Student: How does a nanobody grip a site where greasy helical side chains lie beside acidic strands and a proline-bearing loop? The target is an SCP2 domain-containing protein from leotiomyceta.

Its sequence: MAAAQAKRIQANCKIIWGADCDYNLEIETDDHVNYTCHVQKDFGDSYGPPLTMTSLCRTSEVAWAELDRMLGLWATQVKRGTPMTKDERLEIFGGPRGEHKKLLNTFMEYEERMGAKPT

The starting nanobody: QVQLQESGGGLVQPGGSLRLSCAASGFPFSLYLMSWVRQAPGEGREWVSYINNDTGFTYYARSVKGRFTIARDNVKNTLYLLMDSLKSDDTAVYYCARRDNGLFGPNPTFHWGQGTQVTVSS

Predicted starting complex, target first:
Amino acid sequence: MAAAQAKRIQANCKIIWGADCDYNLEIETDDHVNYTCHVQKDFGDSYGPPLTMTSLCRTSEVAWAELDRMLGLWATQVKRGTPMTKDERLEIFGGPRGEHKKLLNTFMEYEERMGAKPT
Amino acid sequence: QVQLQESGGGLVQPGGSLRLSCAASGFPFSLYLMSWVRQAPGEGREWVSYINNDTGFTYYARSVKGRFTIARDNVKNTLYLLMDSLKSDDTAVYYCARRDNGLFGPNPTFHWGQGTQVTVSS
Repeated sequence: MAAAQAKRIQANCKIIWGADCDYNLEIETDDHVNYTCHVQKDFGDSYGPPLTMTSLCRTSEVAWAELDRMLGLWATQVKRGTPMTKDERLEIFGGPRGEHKKLLNTFMEYEERMGAKPT
Repeated sequence: QVQLQESGGGLVQPGGSLRLSCAASGFPFSLYLMSWVRQAPGEGREWVSYINNDTGFTYYARSVKGRFTIARDNVKNTLYLLMDSLKSDDTAVYYCARRDNGLFGPNPTFHWGQGTQVTVSS
């Protein structure tokens, strides 16, 4: 991951989840076939729960770019200061070309039936 | 309605193995990220492992990496933790936890099971 990209990702994490800690940015792979990035708060000797993660990506470079894309859009939404809309959630979490939007819609419909708030 | 029931804990000698299970019901299991969290006496909660539904991709805490394996069976709605090479430091109550906004949303909260005790003692 390029140094400028890493710095931008860290800055966006601080906008989204707070500036009071650093964020652990990790990439995982399944025998170099698929890659996913995830974000956790860094508590020094341990990490918090997964705050977010990317969908499957074909290379490490694509996985970091996807995380950068997601967090950029998400930080912009947080700066707007209004609740995340359905369309924003689809753009942020729907994958690089919207490839997961159908599944996300299914999940959001389930959330609506259960009466749960997105949190 | 959401139910998470852990089982498979017990007393084991150092170097031994255990398999924990978490039976899940009341929600579409395959849509949710699932995790194992442990709490030792007098300590805070430690996130041991989690597994992404879509990929089977896994995360492990540094303290357990290489010794523990998380797995899920979306047909049986069951989460597993296979624990090998157990040490006294692994003694804890182990909880199954569901990330409530699934794989796709902000601000995670979690639904917890009742826990299962694992004791590693010579």

Tutor: It has to cover nonpolar surface while accommodating charges and exposed backbone. All structures and effects on binding here are computed rather than measured. Numbering runs sequentially along each chain, without an antibody scheme.

Student: What does Asp54Phe/Arg99Tyr do?

Tutor: It is predicted to strengthen binding and becomes the current lead. In CDR2, Asp54 has no steady partner, whereas Phe54 meets target Leu103. In CDR3, Tyr99 keeps arginine's hydrogen bond to the target's Pro50 backbone, loses the one to Leu51, and rests against Pro50. Added nonpolar contact probably helps, though neither swap can be credited alone.

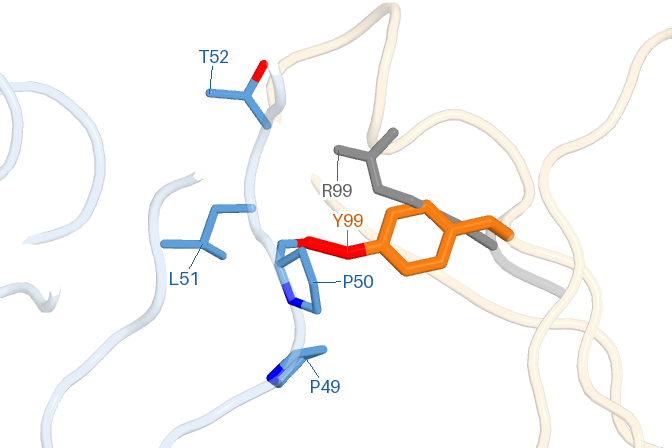
Arg99Tyr near target Pro50 and Leu51, with the old side chain gray, the new one orange and target residues blue. In every panel, a dashed line is a polar contact in that particular model; the text goes by what most predictions agree on, which may be fewer bonds.

Student: And Phe54Gln?

Tutor: Computed binding goes down. Glutamine still reaches target Leu103, but its polar amide presumably suits that greasy neighbor less than a phenyl ring does.

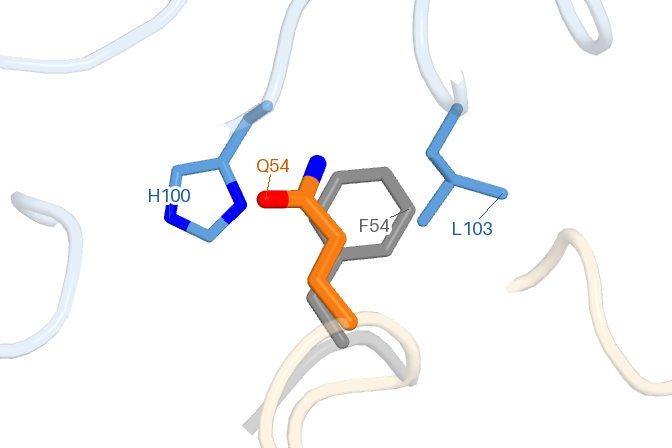
Phe54Gln beside target His100 and Leu103.

Student: How about Tyr99Leu/Phe110Tyr, both in CDR3?

Tutor: That is a predicted loss. The binder's new Tyr110 stays against target Pro49 and adds a hydrogen bond to the Pro50 backbone, but Leu99 has no steady contact. The added bond apparently cannot replace Tyr99's hold on this loop.

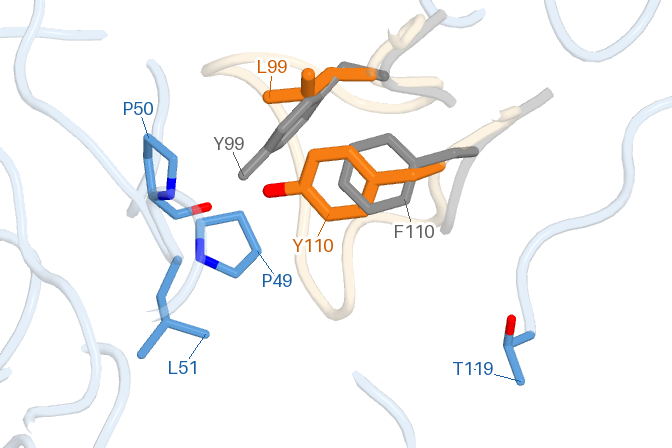
Tyr99Leu/Phe110Tyr around target Pro49, Pro50 and Leu51.

Student: What happens with Pro28Tyr/Gly102Phe?

Tutor: This variant is predicted to bind more weakly. In CDR1, Tyr28 keeps proline's contact with target Tyr110 and adds a backbone hydrogen bond, while Phe102 in CDR3 reaches target Phe107. However, binder Leu31 leaves target Thr106, and binder Phe104 loses its backbone bond to target Arg89. Those losses may outweigh the additions.

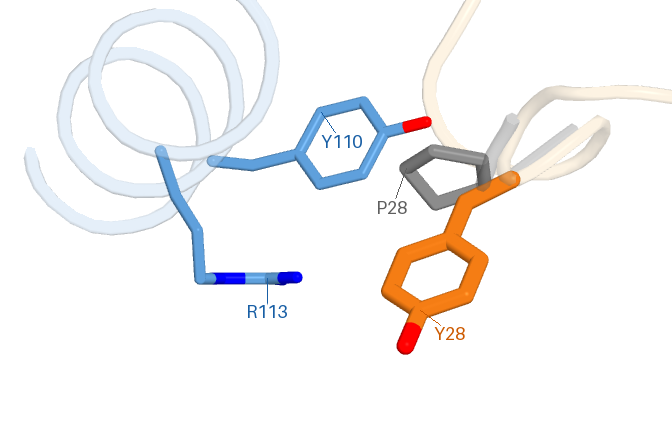
Pro28Tyr near target Tyr110 and Arg113.

Student: And Asp100Leu?

Tutor: Computed binding drops sharply. This CDR3 aspartate only grazes target Phe107, yet with leucine the nanobody cannot be placed reliably. The contacts don't explain it; perhaps aspartate supports the loop's shape.

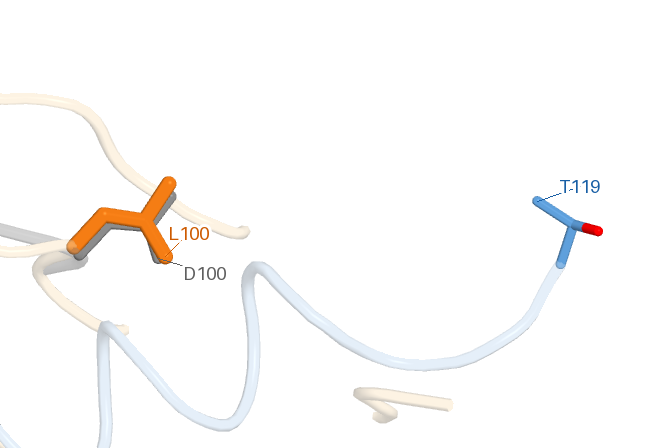
Asp100Leu shown with target Thr119.

Student: What of Gly102Trp/Phe110His?

Tutor: The pair is predicted to weaken binding. In the current lead, Gly102 has no steady partner and Phe110 lies against target Pro49. The variant's placement is too uncertain to describe new contacts or blame either swap.

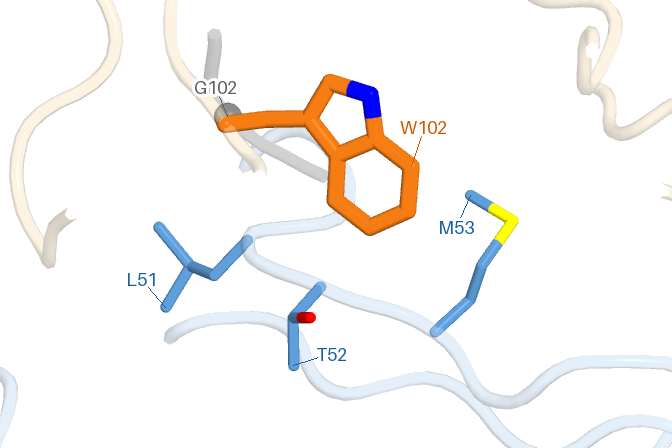
Gly102Trp shown with target Leu51, Thr52 and Met53.

Student: How does Tyr50Ser/Asn101Asp fare?

Tutor: Computed binding goes up, and both swaps carry forward. Their own contacts don't explain why: Ser50 in CDR2 gives up most of tyrosine's contact with target Pro50, and Asp101 in CDR3 puts a negative charge near target Glu111. Elsewhere, framework Trp47 gains contact with target Gln40 and Gly48, and binder Tyr59 hydrogen-bonds to target Thr36, so the nanobody may settle better against the strands.

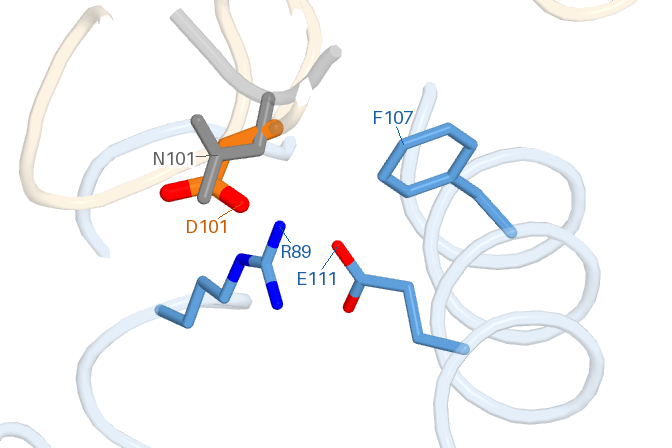
Asn101Asp near target Arg89, Phe107 and Glu111.

Student: What about Asn52Asp/Phe104Tyr?

Tutor: It brings a large predicted loss. Position 52 in CDR2 touches target Met53 either way. Tyr104 in CDR3 keeps its backbone bond to target Arg89 but loses phenylalanine's contacts with target Phe93 and Leu104. A new charge or hydroxyl could each be costly in these nonpolar surroundings.

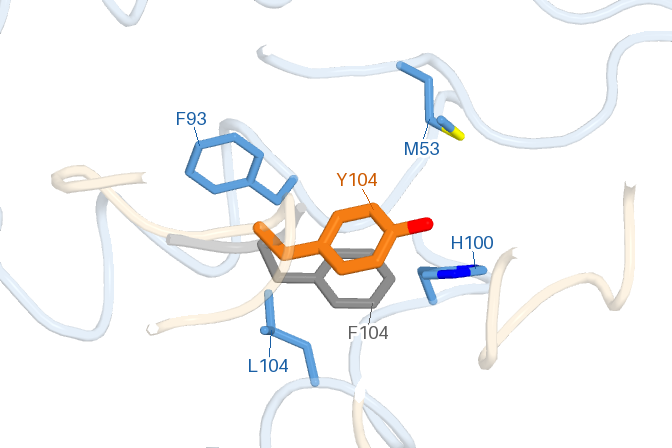
Phe104Tyr near target Phe93 and Leu104.

Student: And Tyr99Met/Asp101Asn?

Tutor: Binding is predicted to weaken. Met99 merely brushes target Pro50 and has no hydroxyl to bond with its backbone. Asn101 removes the like-charge pairing with target Glu111, but binder Tyr59 loses target Thr36, and binder Arg62 loses a salt bridge to target Glu26. Any electrostatic relief seems insufficient.

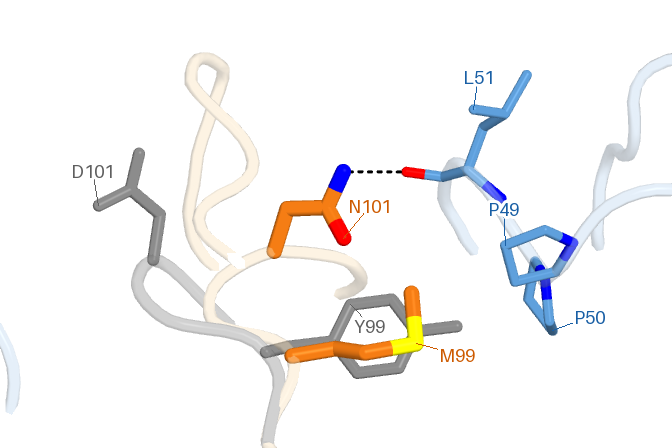
Tyr99Met/Asp101Asn with target Pro49, Pro50 and Leu51, the old binder laid onto the new pose.

Student: What does Phe104Val do?

Tutor: Computed binding falls. Valine retains target Phe93 but loses target Leu104 and the backbone bond to Arg89. Being nonpolar is apparently not enough here without phenylalanine's reach.

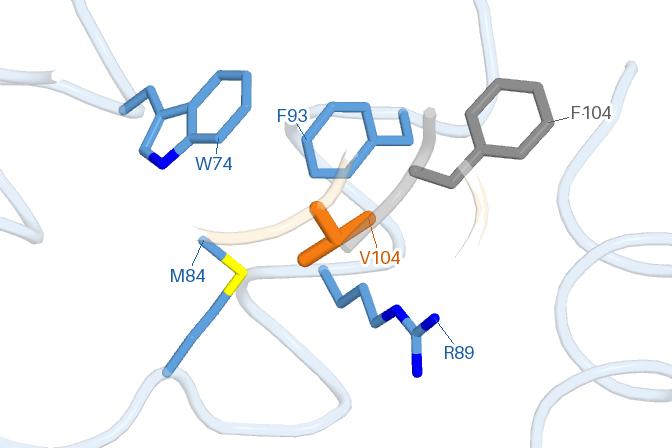
Phe104Val near target Arg89 and Phe93, the old binder superimposed on the new pose.

Student: And Phe54Ile/Asp101Asn?

Tutor: The result is a predicted loss. Ile54 still touches target Leu103, and Asn101 skims target Phe107. Binder Tyr59 again loses its hydrogen bond to target Thr36, hinting that Asp101 helps indirectly, although the smaller side chain at 54 may also matter.

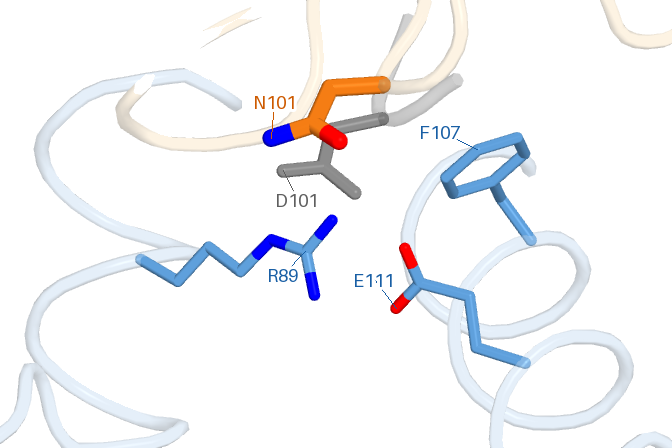
Asp101Asn near target Arg89, Phe107 and Glu111.

Student: What comes of Gly102Asn/Gly105Tyr?

Tutor: This variant is predicted to bind more tightly and becomes the current lead. Both CDR3 glycines make only glancing contact. Now Asn102 rests on target Phe107, while Tyr105 lies against target Arg89, Pro118 and Thr119, hydrogen-bonding to Arg89 and the Pro118 backbone. These additions plausibly outweigh losing binder Phe104's backbone bond and binder Phe110's contact with target Pro49.

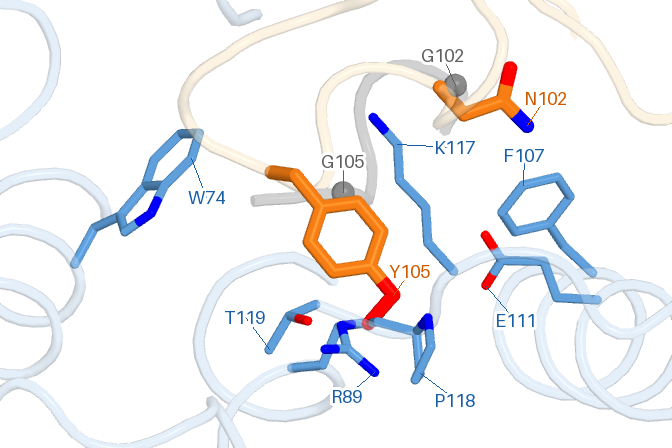
Gly102Asn/Gly105Tyr among target Arg89, Phe107, Pro118 and Thr119.

Student: How about Tyr32Thr/Phe104Tyr?

Tutor: Computed binding goes down steeply. In the current lead, Tyr32 in CDR1 meets target Phe107 and Tyr110, and Phe104 nestles among target Arg89, Phe93, Leu104 and Phe107. No dependable arrangement emerges for the variant, so disrupted aromatic packing is only an inference.

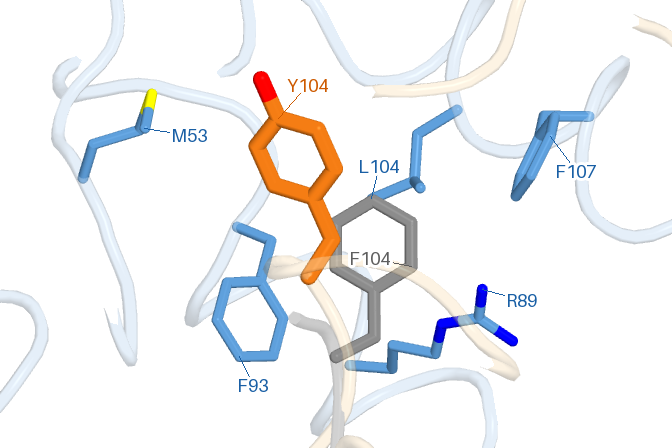
Phe104Tyr shown with target Phe93, Leu104 and Phe107.

Student: And Leu103Gly, in the binder's CDR3?

Tutor: That gives a predicted gain and is carried forward. Leucine lies along the target loop from Pro50 to Met53, whereas glycine hardly touches the target. Binder Ser50 now settles on target Pro50, and Asp101 no longer sits close to target Glu111, though Tyr105 loses its bond to target Pro118. Less bulk or more backbone freedom may let the neighbors fit better.

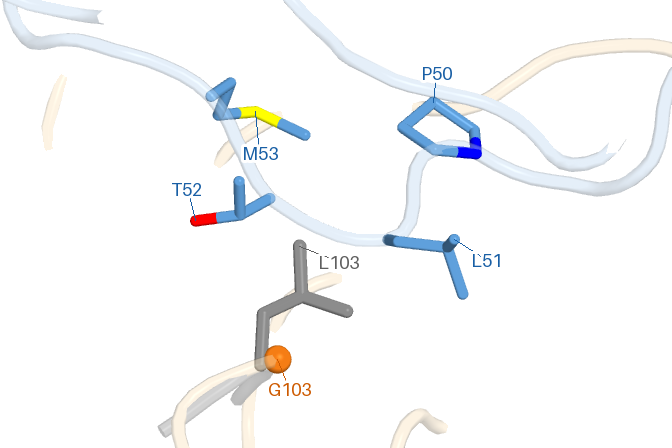
Leu103Gly beside target Pro50, Leu51, Thr52 and Met53.

Student: What happens with Tyr32Thr/Tyr105Gly?

Tutor: It is predicted to bind far more weakly. Thr32 loses target Phe107 and Tyr110, and Gly105 gives up target Arg89 and Pro118. Removing both rings probably loosens two separate patches, though their shares can't be separated.

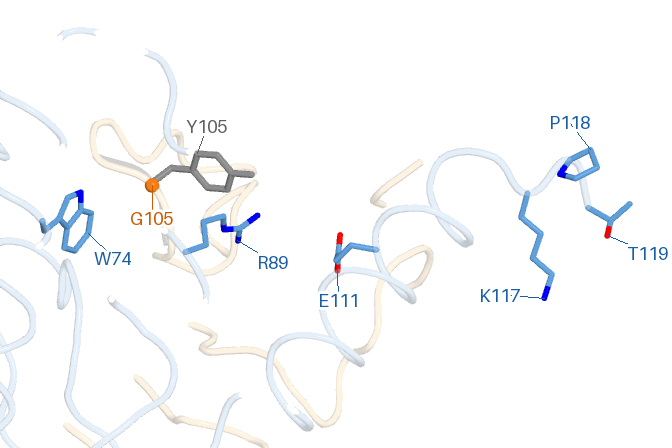
Tyr105Gly near target Trp74, Arg89 and Pro118.

Student: And Asn102Gly/Phe104Tyr?

Tutor: Computed binding declines. Gly102 scarcely reaches target Phe107. Tyr104 keeps target Phe93 but loses Leu104, Phe107 and the backbone bond to Arg89. Every variant containing Tyr104 fares worse, suggesting that its hydroxyl fits poorly, but that swap never appears alone.

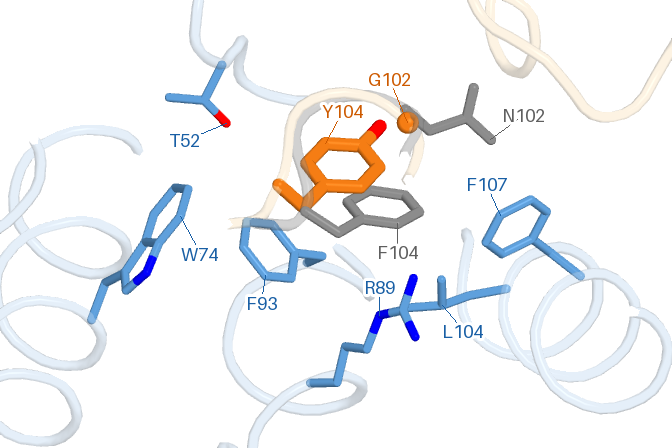
Asn102Gly/Phe104Tyr among target Arg89, Phe93, Leu104 and Phe107.

Student: Which design is best overall?

Tutor: The one carrying Tyr50Ser/Asp54Phe/Arg99Tyr/Asn101Asp/Gly102Asn/Leu103Gly/Gly105Tyr. It is predicted to bind far more tightly than the start, with a confidently modelled interface.

Its sequence: QVQLQESGGGLVQPGGSLRLSCAASGFPFSLYLMSWVRQAPGEGREWVSSINNFTGFTYYARSVKGRFTIARDNVKNTLYLLMDSLKSDDTAVYYCARYDDNGFYPNPTFHWGQGTQVTVSS

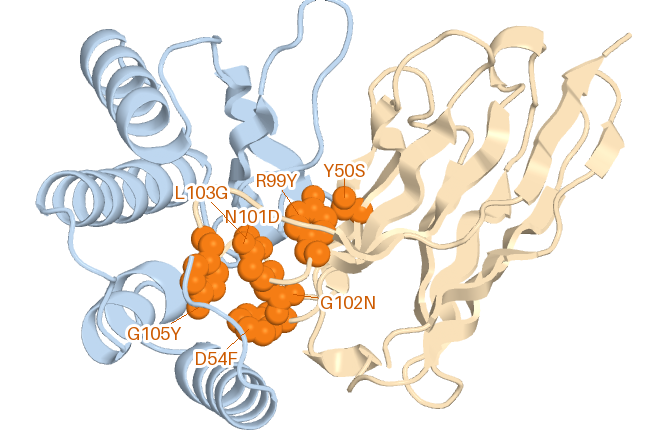
The final complex, with the target pale blue, the binder pale orange and side chains that differ from the start as orange spheres.

Student: So what does this target want from a binder?

Tutor: The predictions favor aromatic rings against its helices: Phe54 on target His100, Leu103 and Leu104, and Phe104 among target Phe93, Leu104 and Phe107. Single swaps support both. Paired swaps suggest keeping Tyr32 on target Phe107 and Tyr110, and tyrosines where hydrogen bonds are available: Tyr99 to the target's Pro50 backbone and Tyr105 to its Arg89. Binder Phe57 and Tyr59 cover the strands, Lys65 pairs with target Glu28, and Trp47 covers the proline loop, though no swap tests these.

They also favor glycine at binder position 103, aspartate at 100 and, less certainly, Ser50, Asp101 and Asn102. They argue against glutamine at 54, valine or tyrosine at 104, aliphatic replacements at 99 and large rings at 102, with the caution that several of these appear only alongside another swap.